User: My starting design is a nanobody against the bacterial large ribosomal subunit protein bL21.

Target: MYAVIVSGGKQHRVKEGETLKLEKLEVETGGSVEFDRVLLVANGDDVKVGAPVVEGAKVTAEVVSHGRHDKVNIIKFRRRKHHMKRQGHRQWFTEVKITGIQG

Nanobody: EVQLVESGGGLVQPGGSLRLSCAASGFTFSYYNMSWVRQAPGKGLEWVATINHNGRNAYYVDSVKGRFTISRDNAKKSLYLQMNSLRAEDTAVYYCARIVIIYHDDDGPEYSIHRGQGTLVTVSS

Predicted structure:
Amino acid sequence: MYAVIVSGGKQHRVKEGETLKLEKLEVETGGSVEFDRVLLVANGDDVKVGAPVVEGAKVTAEVVSHGRHDKVNIIKFRRRKHHMKRQGHRQWFTEVKITGIQG
Amino acid sequence: EVQLVESGGGLVQPGGSLRLSCAASGFTFSYYNMSWVRQAPGKGLEWVATINHNGRNAYYVDSVKGRFTISRDNAKKSLYLQMNSLRAEDTAVYYCARIVIIYHDDDGPEYSIHRGQGTLVTVSS
């Protein structure tokens, strides 16, 4: 049984017990999370496809950790001196473990 | 609808023990982390402890570490707080809580908090 959810503007295929790295969520480690946009739930040959979402479906997860992706495109440029800008590095991720799929 | 019903509060002397219980219904209990929060007279809510969905990890506010133990029984849909070595500053209404962050794709996170009516714990000589 698996589902497709939307988080951070991206689709993710998930199964119960699976861990995933998602765009950083603003939750503490150990918190519960619900994803309320479920596009598809598949249970063997029984597939429910949303229009746009599957009614009554939800996916629950718990936050395991937060981290940074190491290999990011690094270079940008160089030497800019002295001037600051916030770097938009959105390389942080949140690792979650799927605790349930209801659909 | 989510329902949480706390019990087990009472009057106890300093150094005593008490066990709180919470019966949960209206949701799949084993999918969610569960918490105890408390409110002392005239104060705001204070987080006390959280236990994860399968009961394997527990977290506590520093002031209760070593004295309180949170546990759960998923088959009975129940949450517990064993409170030992109670002190006057533990006097509060204790609430069983389900705290969930709902992540909407296009908005920031929304907090959803459900709690019961609470159970009063009074620690007094």

How does it sit?

Reply: Numbering each chain sequentially, CDR3 pairs with a target strand: the backbone of nanobody V100's neighbor I101 hydrogen bonds to target S32 and E34, and that of nanobody Y103 to target E34. In CDR1, Y31 and Y32 lie across the target's sheet around T60, while H53 in CDR2 rests on target E62 and T99. All structures and outcomes here are computed, so experiments could tell a different story.

User: The first round mutates the nanobody with Y32F. Y32 hydrogen bonds to target E34 and lies against E34 and T60. What happens?

Reply: Predicted binding is weaker, and the nanobody cannot be placed reliably. Only a hydroxyl is removed, so its bond to target E34 probably matters. The starting design remains the reference, the best so far, on which each round builds.

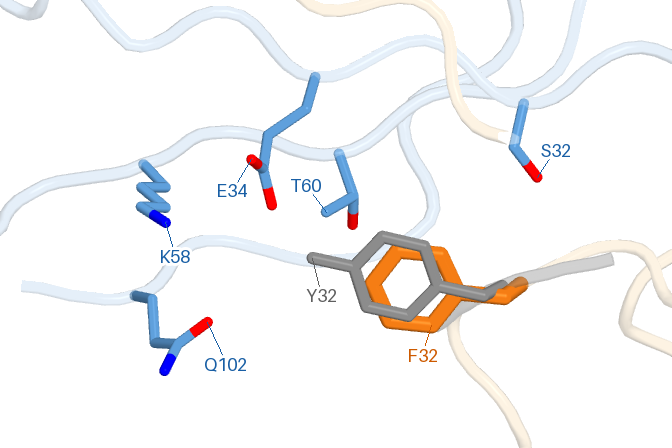
Y32F near target E34, K58 and T60, with the old side chain gray, the new one orange and target residues blue. These views use one predicted model apiece and draw its polar contacts as dashes; the text goes by what most predictions agree on, which may be fewer bonds.

User: What about T28Q in CDR1, where T28 only grazes target Q102?

Reply: Predicted binding is essentially unchanged, so the reference stays. Glutamine also just brushes target Q102, apparently gaining nothing from its length.

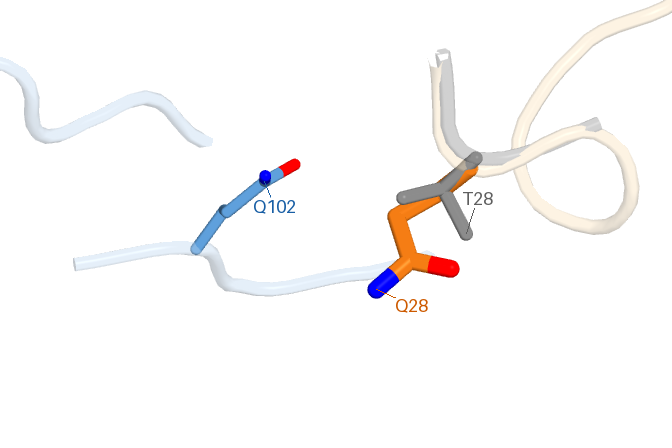
T28Q beside target Q102.

User: And Y31N/Y32V/N52D? Y31 covers target T60, T99, G100 and Q102, Y32 bonds to target E34, and N52 in CDR2 hardly reaches target E62.

Reply: This gives weaker predicted binding and no dependable pose. Losing both rings, or putting an acid near target E62, could be responsible, but the effects cannot be separated.

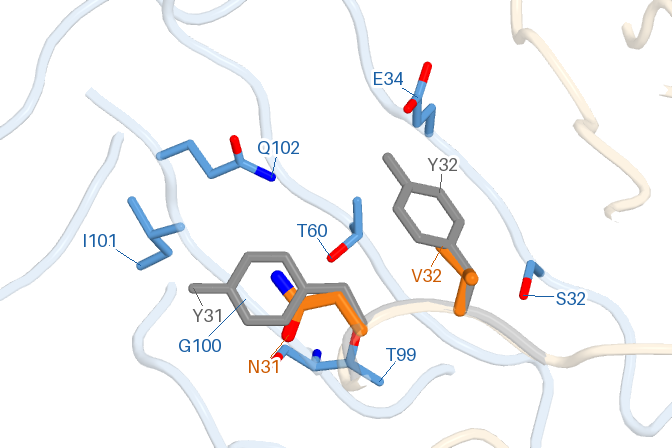
Y31N and Y32V overlaid on the reference pose, near target E34, T60, T99 and Q102.

User: How does N52H fare alone, at that glancing contact with target E62?

Reply: Predicted binding is weaker. The placement is uncertain, leaving no contacts to explain why.

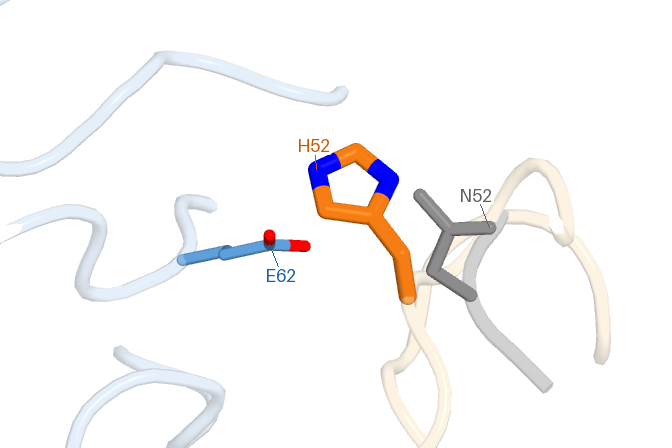
N52H beside target E62.

User: Next is H53L/V100Y/I101H. H53 touches target E62 and T99, V100 lies along target S32, V33 and E34, and I101's side chain meets target V27.

Reply: The combination weakens predicted binding, and no clear pose emerges. Bulkier, more polar groups may disturb the strand pairing, though H53L could also contribute.

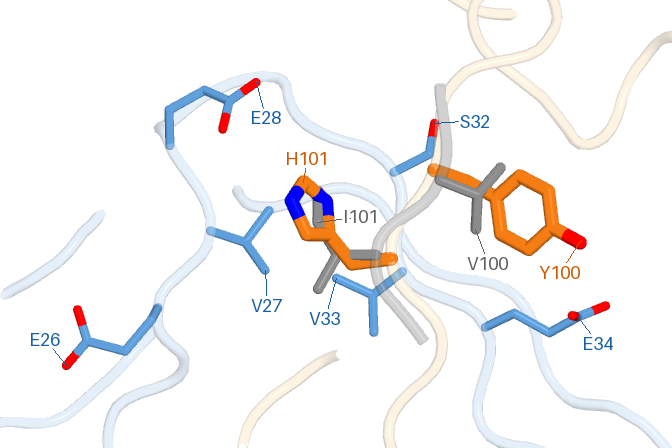
V100Y and I101H near target V27, S32, V33 and E34.

User: What does V100R alone do, replacing the valine against target S32, V33 and E34?

Reply: Binding is predicted to be weaker, again without a trustworthy pose. A long, charged side chain probably fits poorly where valine sits close to the strand.

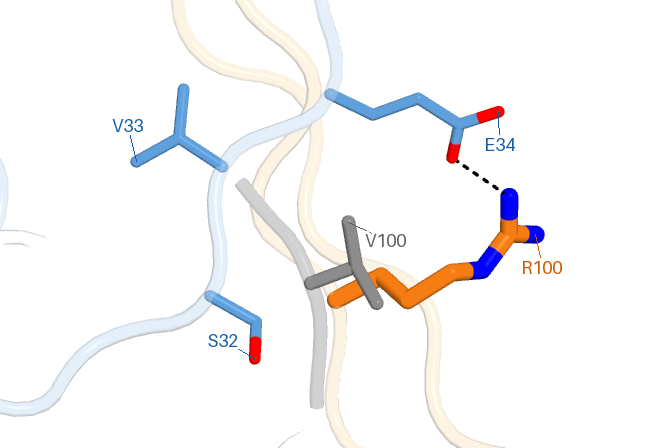
V100R beside target S32, V33 and E34.

User: And Y111R in CDR3? Y111 makes only marginal contact with target E26.

Reply: Predicted binding is much stronger, and this becomes the reference. R111 itself has no persistent target contact. However, nanobody Y103 gains a hydrogen bond to the backbone of target E26 and contact with target V27 and V33, while nanobody D105 leaves target V6, G8 and G9. CDR3 may settle differently, and a positive charge may suit this acidic region, but both are inferences.

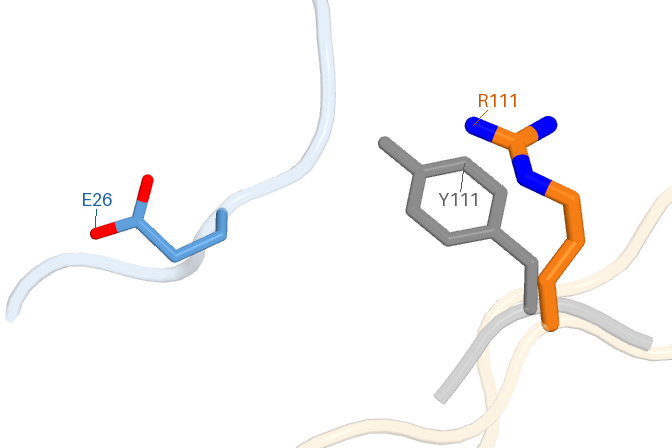
Y111R beside target E26.

User: What about N33H in CDR1? N33 hydrogen bonds to the backbone of target G30.

Reply: Predicted binding is much weaker. Histidine keeps that bond and adds contact with target G31, S32 and E62, so the contacts alone do not explain the loss. The ring may crowd a tight space.

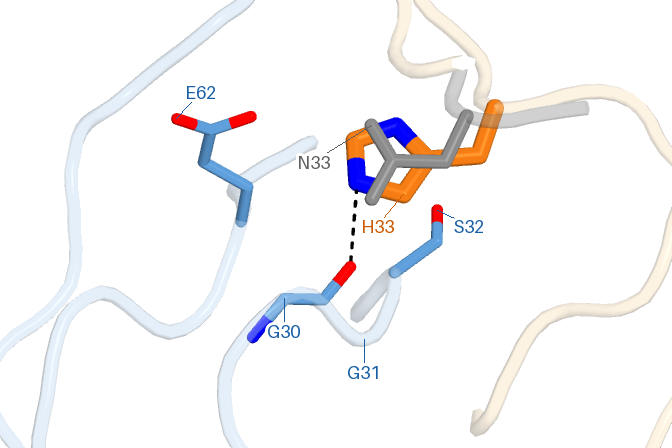
N33H among target G30, G31, S32 and E62.

User: How about H53Y? H53 now hydrogen bonds to target E62 and rests against E62 and T99.

Reply: It strengthens predicted binding and joins Y111R in the reference. Tyrosine loses the hydrogen bond but still lies on target E62 and T99. Its broader ring may cover that surface better.

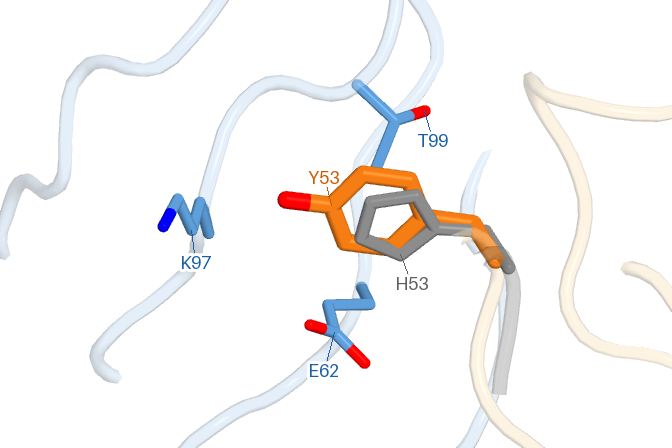
H53Y near target E62, K97 and T99.

User: And Y31S? Y31's ring covers target T99, G100 and Q102, and there is a backbone hydrogen bond with T99.

Reply: Predicted binding comes out weaker. Serine retains the backbone bond but none of the packing, which suggests it is too short to span this patch.

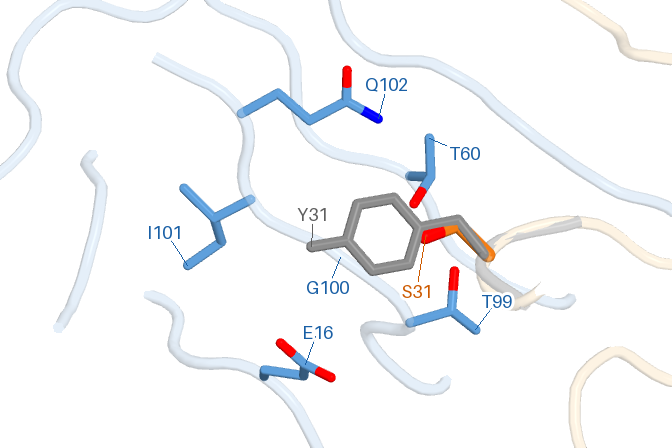
Y31S near target T99, G100 and Q102.

User: Next is V100I/I102T/Y103F. V100 lies along target S32 to E34, and I102 touches target E34. Y103 nestles against target L25, V27, V33 and F35 and bonds to the backbone of E26.

Reply: Together they give weaker predicted binding. F103 keeps the packing but loses the bond to target E26, I100 touches only target E34, and T102 adds a hydrogen bond to that same glutamate. The missing hydroxyl or a poorer fit at position 100 could be the cost.

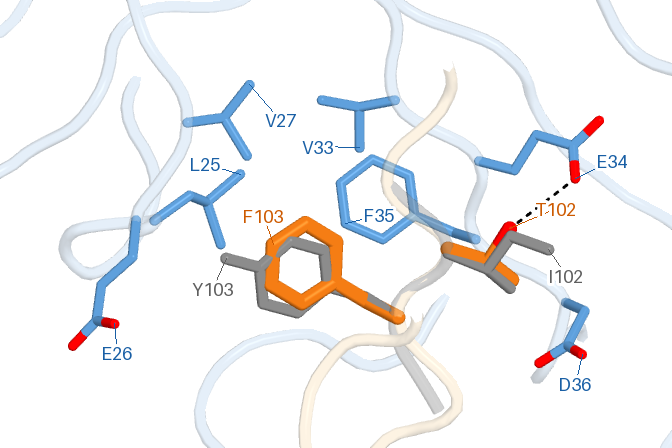
Y103F and I102T near target L25, E26, V33, E34 and F35.

User: What about Y103R? Besides those contacts, Y103 pairs its backbone with target E34 and D36.

Reply: Binding is predicted to be much weaker. Arginine still reaches target L25 and F35 and pairs with E34, but loses target E26, V27, V33 and D36. Nanobody I102 also comes off target E34. This largely hydrophobic patch probably prefers a ring to a charge.

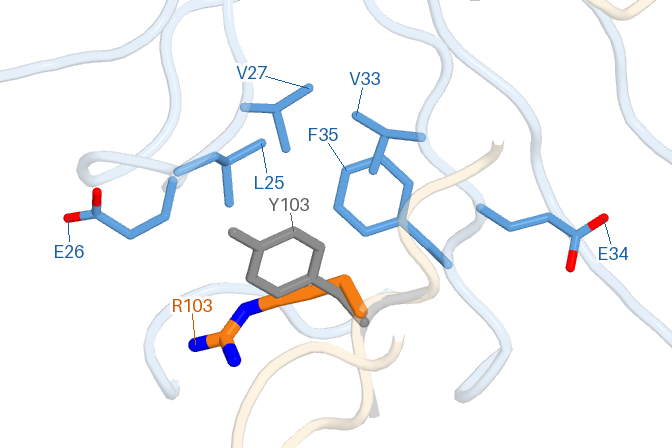
Y103R near target L25, V27, V33 and F35.

User: And Y32Q/Y59N/I102K? Y32 contacts target E34 and T60, Y59 in CDR2 leans on target G30, and I102 on target E34.

Reply: Predicted binding is much weaker, with no reliable placement. That fits the earlier sensitivity of Y32, although any of these mutations could contribute.

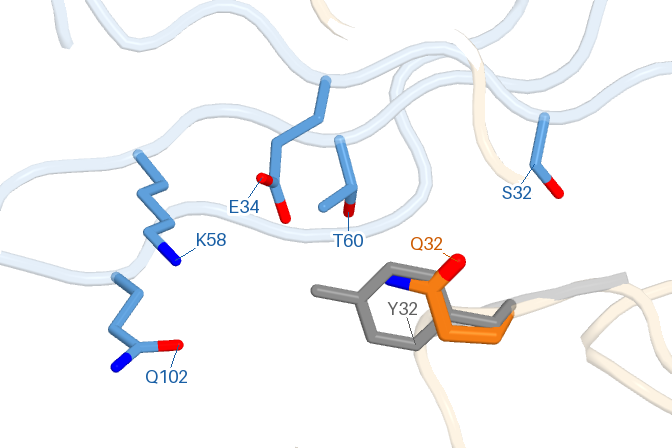
Y32Q near target E34, K58 and T60.

User: What does V100Q do to the valine's fit along target S32, V33 and E34?

Reply: It makes predicted binding much weaker. Glutamine touches target S32 and hydrogen bonds to E34, but loses V33, and nanobody Y32 stops packing against target E34. A new polar bond apparently cannot replace valine's compact fit.

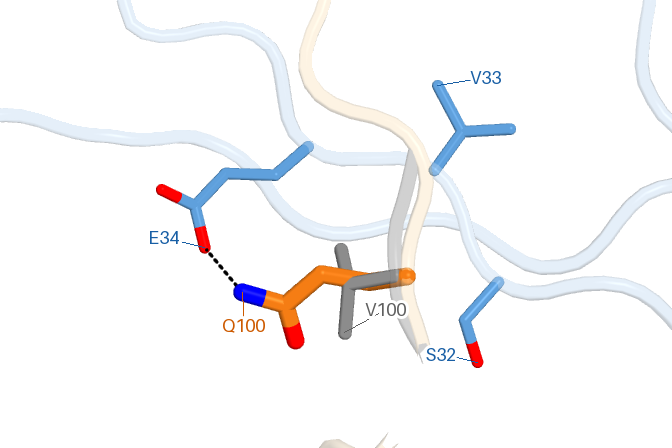
V100Q beside target S32, V33 and E34.

User: How about Y31Q/N52H/I101F? Y31 covers target T99, G100 and Q102, N52 now hydrogen bonds to target E62, and I101 meets target V27 while pairing with the strand.

Reply: The result is much weaker predicted binding. Q31 packs less but bonds to target Q102, H52 still bonds to target E62, and F101 keeps isoleucine's contacts. Nanobody N33 loses a bond to target E62. N52H is a suspect, being unfavorable alone, but this round does not isolate it.

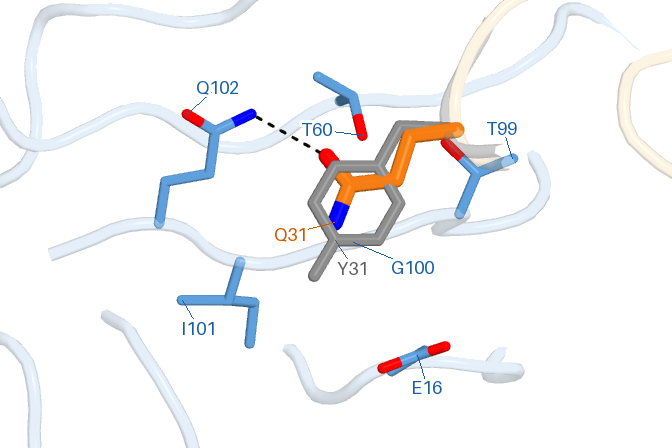
Y31Q near target T99, G100 and Q102.

User: And N33S/I99K/I101V? N33 bonds to target G30, S32 and E62, I99 in CDR3 skims target S32, and I101 touches target V27.

Reply: Predicted binding is stronger, and all three enter the reference. S33 keeps the bonds to target G30 and S32 but not E62, K99 still only skims the target, and V101 preserves isoleucine's contacts. Elsewhere, nanobody Y31 gains packing with target T60, nanobody N52 packs against target E62, and nanobody R111 bonds to the backbone of target E26, while nanobody Y103 leaves target V27. Smaller side chains may allow closer seating, or the added charge may help; no single mutation can be credited.

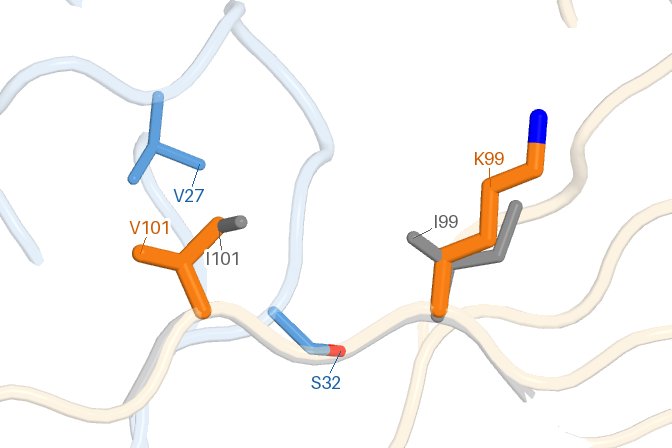
I101V and I99K near target V27 and S32.

User: What about I102T alone, where isoleucine rests on target E34?

Reply: Predicted binding holds about level, so the reference keeps I102. Threonine retains the contact and adds a hydrogen bond to target E34, while nanobody V100 loses target V33. This hints that V100I or Y103F accounts for the loss in their shared round, though the background differs.

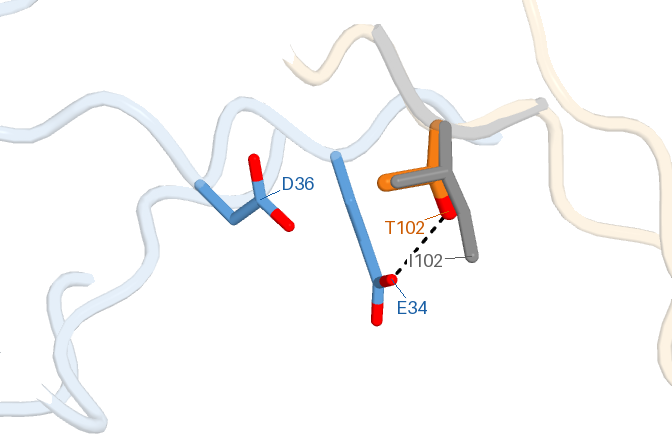
I102T beside target E34 and D36.

User: And Y31Q alone? Y31 now spans target T60, T99, G100 and Q102.

Reply: There is little change in predicted binding, and the reference stands. Glutamine hydrogen bonds to target T60, lies on T99 and G100, and keeps the backbone bond. Unlike serine, it seems long enough to stand in for the ring.

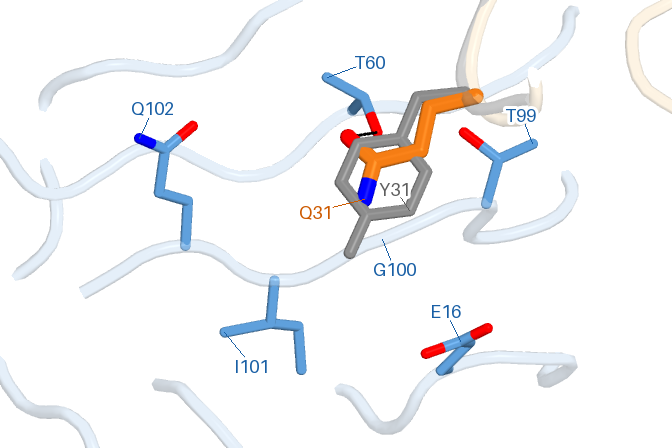
Y31Q near target T60, T99 and G100.

User: How does Y31F fare on that same patch?

Reply: Predicted binding is about the same, so Y31 stays. Phenylalanine keeps everything except contact with target Q102, suggesting that this hydroxyl is dispensable.

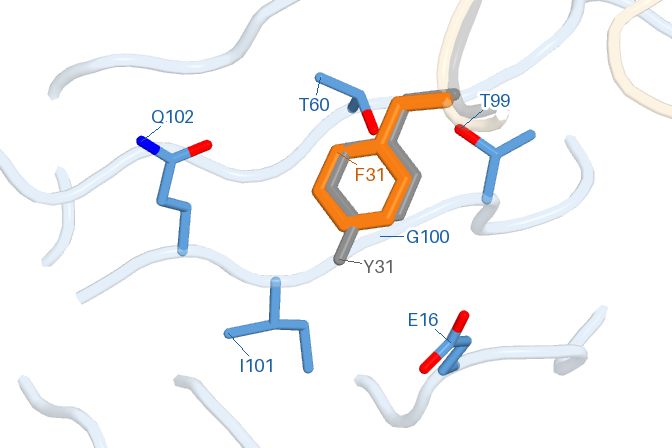
Y31F near target T60, T99, G100 and Q102.

User: Which design is best overall?

Reply: The one carrying N33S/H53Y/I99K/I101V/Y111R. Its predicted binding is much stronger than the starting design's, and its interface is modelled with confidence.

Sequence: EVQLVESGGGLVQPGGSLRLSCAASGFTFSYYSMSWVRQAPGKGLEWVATINYNGRNAYYVDSVKGRFTISRDNAKKSLYLQMNSLRAEDTAVYYCARKVVIYHDDDGPERSIHRGQGTLVTVSS

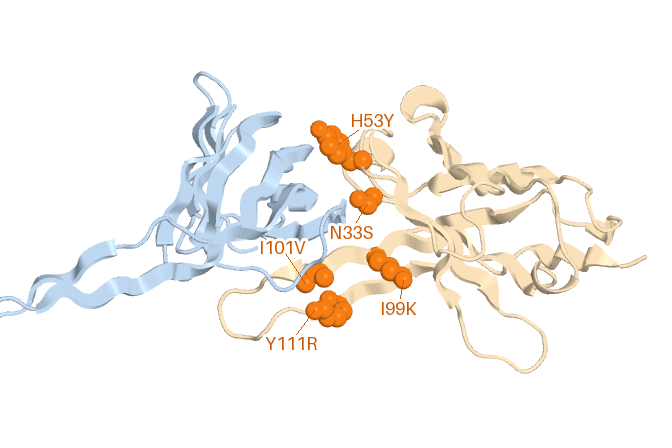
The final complex, with the target pale blue, the nanobody pale orange and mutated side chains as orange spheres.

User: What does this target want from a binder?

Reply: The predictions favor a CDR3 that pairs with target S32 and E34 through the backbone of nanobody positions 101 and 103. Around that pairing they favor compact valine at 100 and tyrosine at 103, whose ring covers target L25, V33 and F35 while its hydroxyl reaches the backbone of E26. Arginine at nanobody position 111 gives the largest predicted gain, possibly indirectly.

In the nanobody's other loops, they favor Y32 for its bond to target E34, N52 beside target E62, and Y53 over target E62 and T99. Position 31 seems to need reach, with tyrosine, phenylalanine and glutamine all serving. Nanobody S33, K99 and V101 are supported only as a set.

The nanobody changes to avoid, on these predictions, are removing the hydroxyl at 32, shrinking 31 to serine, placing histidine at 33 or 52, and putting long polar or charged side chains at 100 or 103.